Student: Which surface of the target does this binder cover? The target is a CENP-V/GFA domain-containing protein from Acinetobacter, possibly just one domain of it: MMKNTPIIQQGSCTCGQSTFSVEGTPLVRFICHCQICQDIYKKPFADVVIFPEKSVKLLEADSVEFKKFRAPPAVNRGICKSCAKPVFGVMWVAPFTRFAFVPAMNLADSTQLPEAVGHVFYHRHVNEMYDGLPKVSGYVSSQLFLSQKIFKSLIQHNFSA

The starting design is a 63-residue minibinder: PDALAAAIYRALIYQGFDDDDGNVTKEELLRALDEFARLAREEPEEEINEAFVRAVRAAIRAQ

The two are predicted to dock like this:
Amino acid sequence: MMKNTPIIQQGSCTCGQSTFSVEGTPLVRFICHCQICQDIYKKPFADVVIFPEKSVKLLEADSVEFKKFRAPPAVNRGICKSCAKPVFGVMWVAPFTRFAFVPAMNLADSTQLPEAVGHVFYHRHVNEMYDGLPKVSGYVSSQLFLSQKIFKSLIQHNFSA
Amino acid sequence: PDALAAAIYRALIYQGFDDDDGNVTKEELLRALDEFARLAREEPEEEINEAFVRAVRAAIRAQ
């Protein structure tokens, strides 16, 4: 049974004005090809790491504006007021359950991150990917894939305690 | 308890990552879940996958 390793590091938006700390175990890393991610990141895809929200703390609260890019429920995405680039997002899933969605490129040391579990919303990919990872197309299939990986990670970390 | 939380999270993630709000019917969700379960039988960790499928099916049917 494979488990992710706890990490301690800092991250920031592209311009460095919006900084945050991460202390905790990453739950899942995935590559998102959806249109919202392409538009916000201005890249063919987003490389995202999910943490429990409590593991991620914004160091400069006034530097970030949080907003949603679709009708609720939606990820509440933090955007740097200075450079307009993504910082990290937050989503309230259930009572006492909140996740942070952290761009891998915003973390100081990506070598501590787990391998990505796969690609989701692949029907919207710009470039074909040849990395040998699972590539899931379709809205519902992508949701089920990512949800199962999160479910597994939550169980693995709970059982290790 | 964690299974219920994961099922709720999944529903919210679907809506949070798509640029189209897509009106997915309960039937489409159940069909997709059945296909997921079929493919997951070929994967290791059958017990975790079975628990996940059971939790999600229950959540969909409660709607």
């Amino acid at each position: 049974m494979m488990k992710n390793t706890p990490i301690i590091q800092q991250g920031s938006c592209t311009c460095g004005q919006s900084t945050f700390s991460v202390e905790g175990t990453p739950l899942v890393r995935f590559i998102c090809h959806c249109q919202i991610c392409q538009d916000i990141y201005k890249k063919p895809f987003a490389d995202v790491v999910i943490f429990p929200e409590k593991s991620v703390k914004l160091l400069e609260a006034d530097s970030v504006e949080f907003k949603k890019f679709r009708a609720p429920p939606a990820v509440n995405r933090g955007i740097c007021k200075s450079c307009a680039k993504p910082v990290f997002g937050v989503m309230w899933v259930a009572p006492f359950t909140r996740f942070a969605f952290v761009p891998a490129m915003n973390l100081a040391d990506s070598t501590q991150l787990p391998e990505a579990v796969g690609h989701v919303f692949y029907h919207r990919h710009v470039n074909e990917m040849y990395d040998g990872l699972p590539k899931v197309s379709g809205y519902v299939s992508s949701q089920l894939f990512l949800s199962q990986k999160i479910f597994k990670s939550l169980i693995q970390h709970n059982f290790s305690a | 308890p964690d299974a219920l939380a994961a099922a709720i999270y999944r529903a919210l993630i679907y809506q949070g990552f798509d640029d189209d709000d897509g009106n997915v019917t309960k039937e489409e969700l159940l069909r997709a879940l059945d296909e997921f379960a079929r493919l997951a039988r070929e994967e290791p960790e059958e017990e975790i996958n079975e628990a996940f499928v059971r939790a999600v099916r229950a959540a969909i049917r409660a709607q």

Tutor: It covers a largely hydrophobic helical stretch of the target, from Y139 to K152, and a neighbouring patch that includes V75, M91, F121 and the positively charged R70 and R124. All structures and binding effects here are computed, and would need experiments to confirm them.

Student: Binder E46, in helix 3, has no lasting contact with the target. Which direction does predicted binding move with E46P?

Tutor: Upward. The proline makes no lasting contact either, but the backbone of binder P44 gains a hydrogen bond to target K152. Proline often suits the start of a helix and may steady the preceding loop. This variant becomes the parent sequence, the best so far and the basis for comparison.

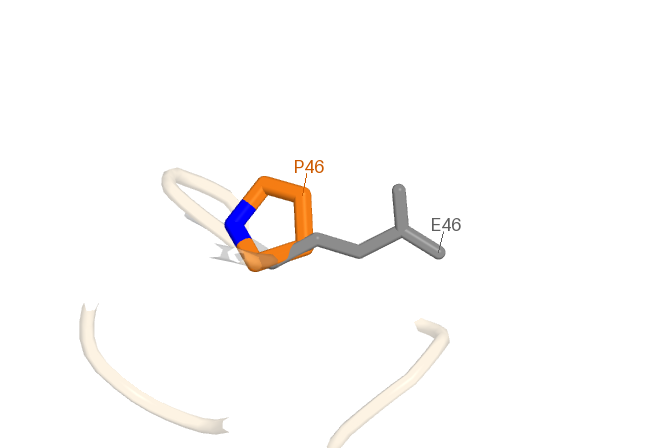
E46P is shown with the old side chain gray and the new one orange; target residues, blue in close-ups, are too distant to appear here. These views use one predicted model apiece and draw its polar contacts as dashes; the discussion ignores those that don't recur across predictions.

Student: Binder Q15, in helix 1, touches target P73, A74 and M91 and hydrogen-bonds to the W92 backbone. Would Q15N strengthen the grip?

Tutor: Yes, predicted binding strengthens greatly. N15 stays against target A74 and M91 but bonds to the V75 backbone instead, while binder L4 and A7 pick up target F96. The shorter amide probably fits this loop better. Q15N joins the parent sequence.

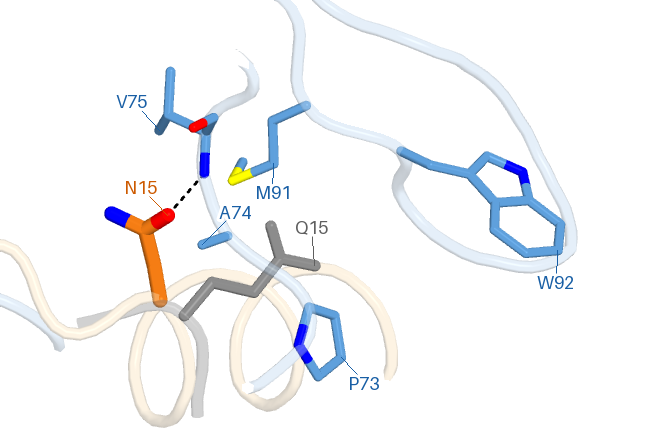
Q15N is shown with target P73, A74, V75, M91 and W92.

Student: Binder N15 has those contacts, and loop residue D21 forms a salt bridge with target R70 and rests on Y139. Say we engineer in N15Q+D21G. Gain, loss, or no real change?

Tutor: A large predicted loss. Q15 touches target P73 again and bonds to V75 backbone to backbone, while G21 only grazes R70 and Y139. Undoing Q15N is a likely cause, though this pair cannot separate the two mutations. Neither is kept.

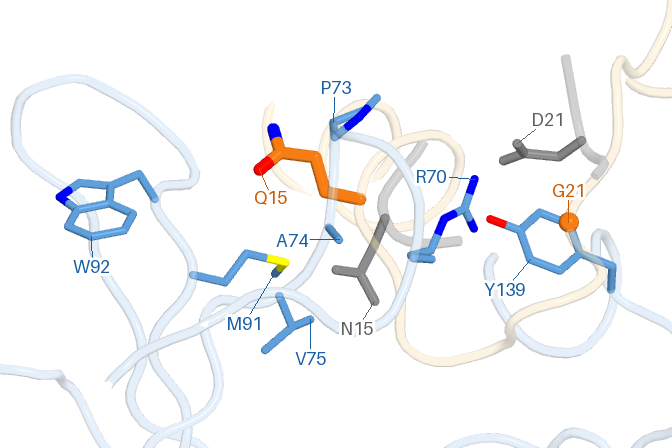
N15Q+D21G is shown with target residues including R70, P73, V75, M91 and Y139.

Student: Binder P1, at the chain's tip, lies against target F151. Is P1M+D21G, which also removes the side chain touching target R70 and Y139, predicted to strengthen or weaken binding?

Tutor: To weaken it greatly. Binder M1 reaches target F151 and I155, but G21 has no stable contact, and helix 1 loses contacts with target F96 and F151. The helix may shift, but neither mutation can be blamed alone. The parent sequence stands.

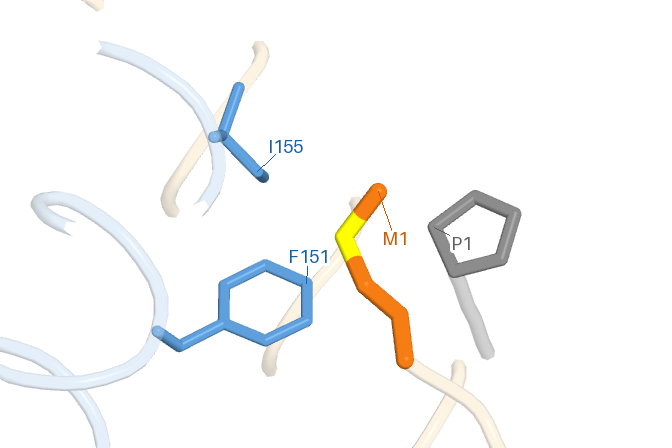
P1M is shown with target F151 and I155.

Student: In binder helix 2, L29 touches target V140, while A40 has no steady partner. In short, what is the expected effect of L29Q+A40L?

Tutor: It is expected to enhance binding. Q29 still meets target V140, L40 reaches target Q148, and binder I48 adds target I155. Leucine plausibly fills space that alanine leaves open, but the credit belongs to the pair. Both enter the parent sequence.

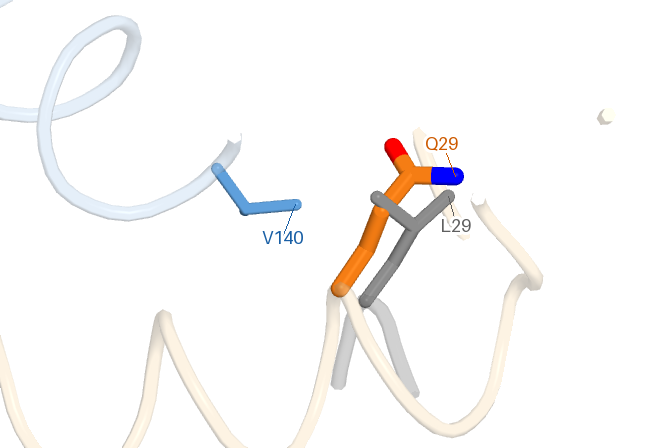
L29Q is shown with target V140.

Student: Binder N49, in helix 3, hydrogen-bonds to target Q148. Which way does predicted binding move with N49Y?

Tutor: Downward. Tyrosine only brushes Q148, and binder G16 loses its backbone bonds to target R70 and Y139. The bulky ring seems a poor substitute for a small, well-placed amide, so N49 stays.

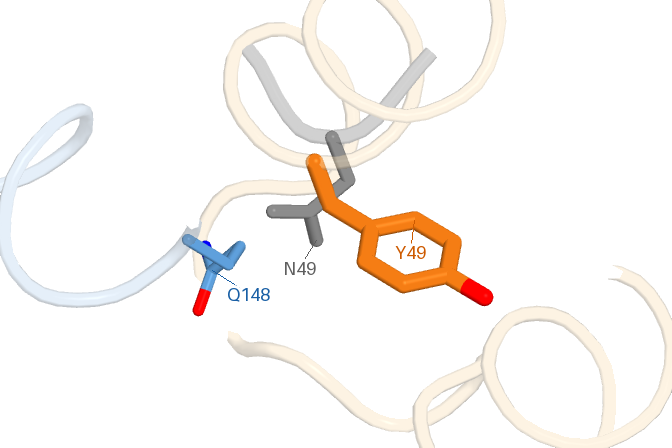
N49Y is shown with target Q148.

Student: In the current parent sequence, P1 just grazes target F151. Would P1A tighten the grip?

Tutor: No, predicted binding stays roughly where it is. Alanine settles against F151, but this terminal contact probably matters little. Binder N15 also loses its bond to target V75, suggesting that this bond alone does not explain asparagine's advantage. P1A is not kept.

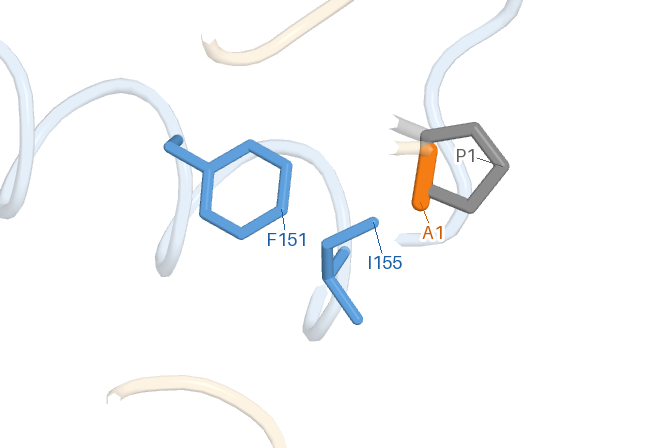
P1A is shown with target F151 and I155.

Student: Binder I13, in helix 1, touches target Y139, V140 and Q143, with a backbone bond to Y139. Binder loop residue F17 nestles among target C34, V75, F101 and F121. Say we introduce I13L+F17R. Gain, loss, or no real change?

Tutor: No real change is predicted. Both new residues touch target Y139 and bond to it through their backbones, and binder D18 gains a salt bridge with target R70. New polar contacts may offset the lost aromatic packing. The parent sequence is unchanged.

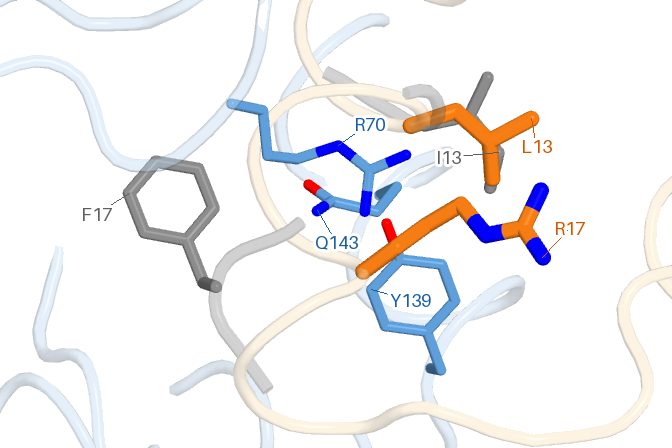
I13L+F17R is shown with target R70, Y139 and Q143, the old binder laid onto the new pose.

Student: Binder I13 has those same partners, and D21 pairs with target R70 beside Y139. Is I13M+D21G predicted to strengthen or weaken binding?

Tutor: Neither; it stays about the same, and the pair is set aside. Methionine preserves isoleucine's contacts, while G21 loses the salt bridge. So D21G is tolerable in this setting, and its earlier results may depend on the accompanying mutations or the parent sequence.

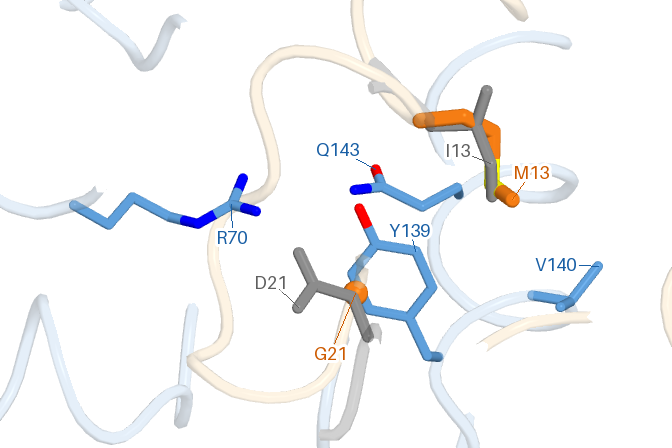
I13M+D21G is shown with target R70, Y139, V140 and Q143.

Student: Binder E45, in the loop before helix 3, touches target M1 and forms a salt bridge with K152. Briefly, what should E45Y do?

Tutor: It is expected to diminish binding sharply, and is dropped. The binder can no longer be placed reliably, so its new contacts are unknown. Losing the negative charge facing target K152 is a plausible cause.

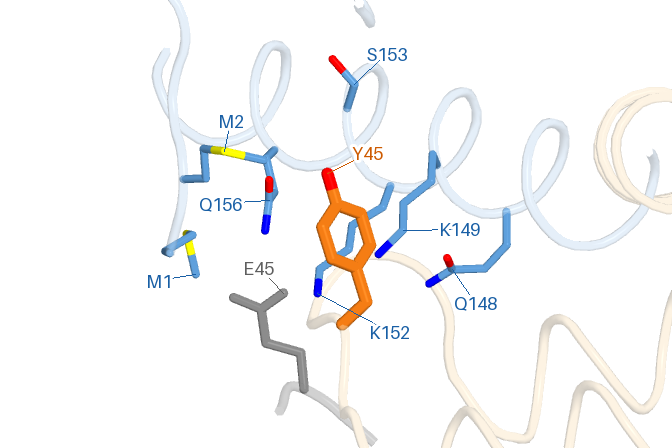
E45Y, laid onto the parent sequence's pose, is shown with target residues including M1, K149 and K152.

Student: In binder helix 1, A5 touches target F151, and I8 sits among target F99, S147, I150 and F151. Where does predicted binding go with A5M+I8Y?

Tutor: Steeply downward, with no dependable binding arrangement. Two larger side chains probably overcrowd a snug hydrophobic patch, although either could be responsible. Both are discarded.

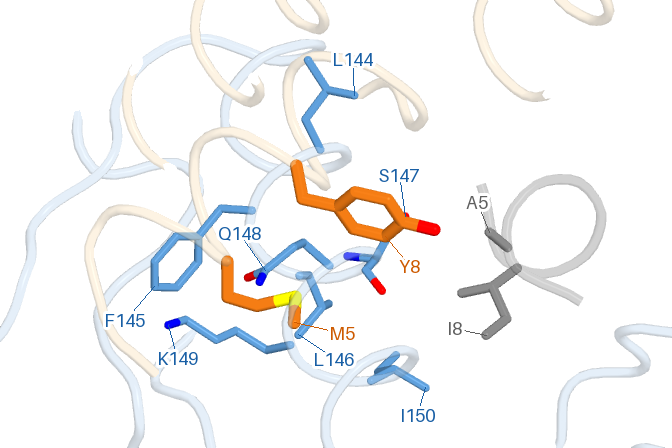
A5M+I8Y, laid onto the parent sequence's pose, is shown with target L144 through I150.

Student: Binder Y9, also in helix 1, leans on target L144 and S147. Would Y9R strengthen the hold?

Tutor: No, the predicted hold is far weaker, and the binder's placement becomes uncertain. A flexible, charged side chain presumably cannot replace the ring against this mostly nonpolar surface. Y9 stays.

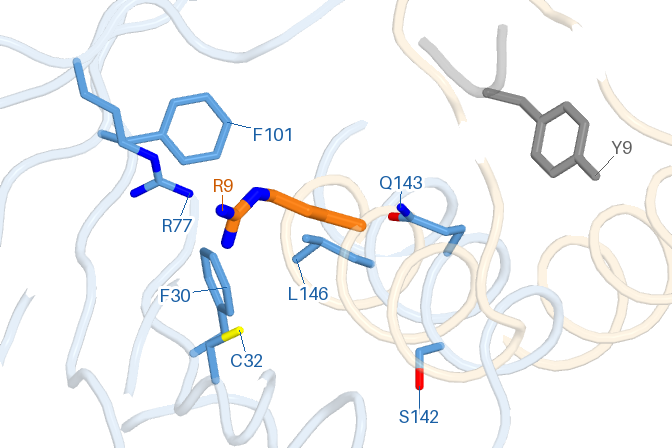
Y9R, laid onto the parent sequence's pose, is shown with target residues including R77, F101, Q143 and L146.

Student: Binder E28, in helix 2, makes only glancing contact with target V140. Suppose we put in E28I. Gain, loss, or no real change?

Tutor: A large predicted loss, with no trustworthy structure of the complex. That faint contact does not explain the result. Glutamate may support the binder's own helix or charge balance, but this is a guess. The parent sequence keeps E28.

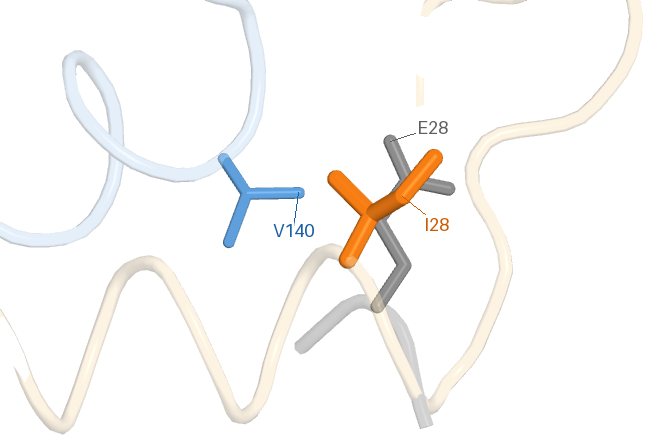
E28I, laid onto the parent sequence's pose, is shown with target V140.

Student: In the binder's loop after helix 1, the G16 backbone bonds to target R70 and Y139, and D20 forms a salt bridge with target R124. Is G16N+D20E predicted to strengthen or weaken binding?

Tutor: Neither; predicted binding is about level. N16 rests on target V75 instead, and E20 keeps the salt bridge. The conserved charge and new packing may make up for the lost backbone bonds. Neither mutation carries forward.

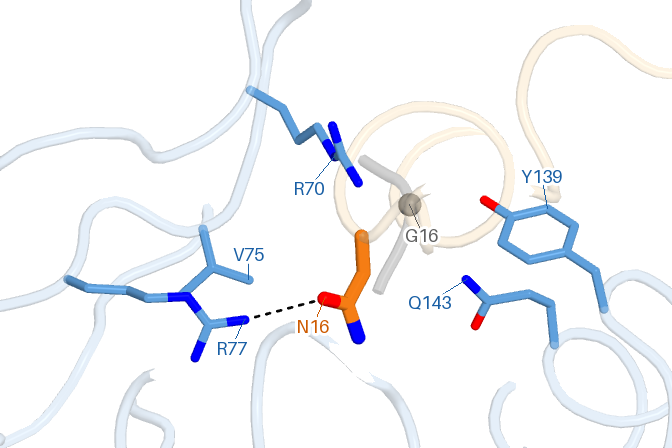
G16N is shown with target R70, V75, R77, Y139 and Q143.

Student: Binder D21 still pairs with target R70 and touches Y139. For a short answer, what is the expected effect of D21W?

Tutor: Essentially none is expected. Tryptophan lies against target R70, P72 and Y139, perhaps trading the salt bridge for packing of similar value. The parent sequence retains D21.

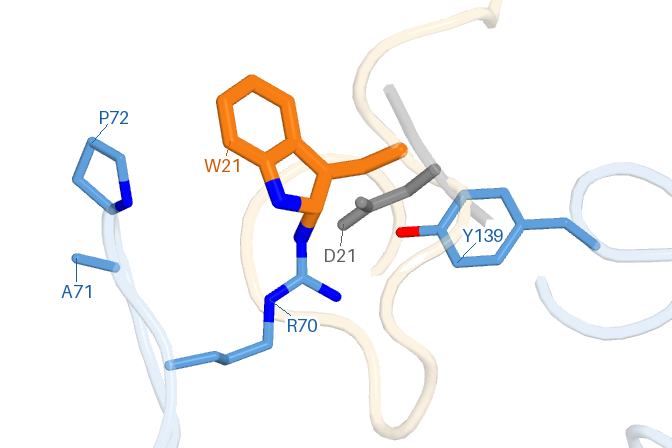
D21W is shown with target R70, A71, P72 and Y139.

Student: Binder G16 meets target R70 and Y139 through its backbone. Which direction does predicted binding move with G16E?

Tutor: Nowhere; it stays flat. E16 forms a salt bridge with target R70 and a hydrogen bond to Y139, but binder D21 loses its own bridge to R70. One acid apparently just replaces another, and the mutation is not kept.

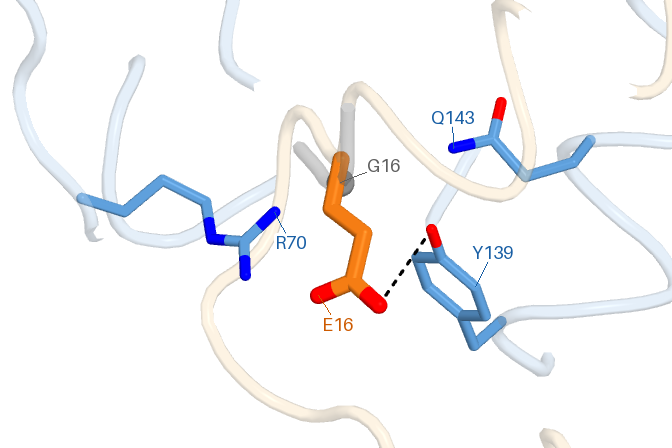
G16E is shown with target R70, Y139 and Q143.

Student: Which variant ranks best overall?

Tutor: The one carrying Q15N+L29Q+A40L+E46P. It has a confidently modelled interface and is predicted to bind far better than the start: PDALAAAIYRALIYNGFDDDDGNVTKEEQLRALDEFARLLREEPEPEINEAFVRAVRAAIRAQ

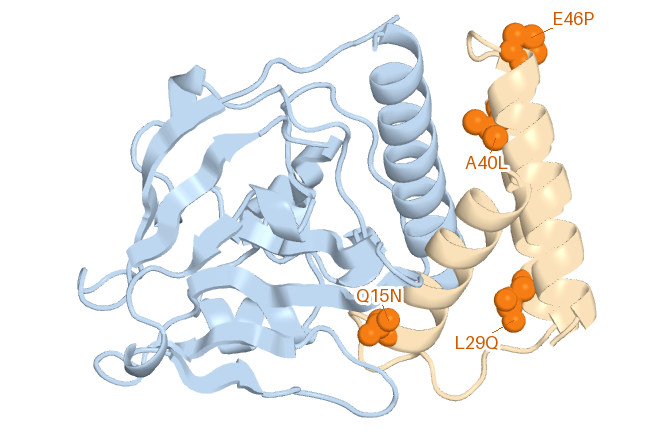
The final complex is shown with the target pale blue, the binder pale orange, and the side chains that differ from the start as orange spheres.

Student: So what does this target want from a binder?

Tutor: The predictions favor a closely fitted hydrophobic face, with binder I8, Y9, L12, F36, I48 and F52 covering the target's helical stretch around L144, S147 and F151. They favor small amides at binder positions 15 and 49, facing the target's A74 and V75 backbone and Q148 respectively. Proline at binder position 46 helps without lasting contact, and Q29 with L40 helps as a pair.

They also favor acids opposite the target's basic residues, most clearly binder E45 by target K152. Binder D18, D19 and D20 face target R124, and binder D21 faces target R70, though that loop tolerates several substitutions at positions 16, 17, 20 and 21 without improving.

The predictions argue against enlarging binder positions 5 and 8 together, and against arginine at 9, glutamine at 15, isoleucine at 28, or tyrosine at 45 or 49. On this surface, they favor fit and well-placed polar groups over bulk alone.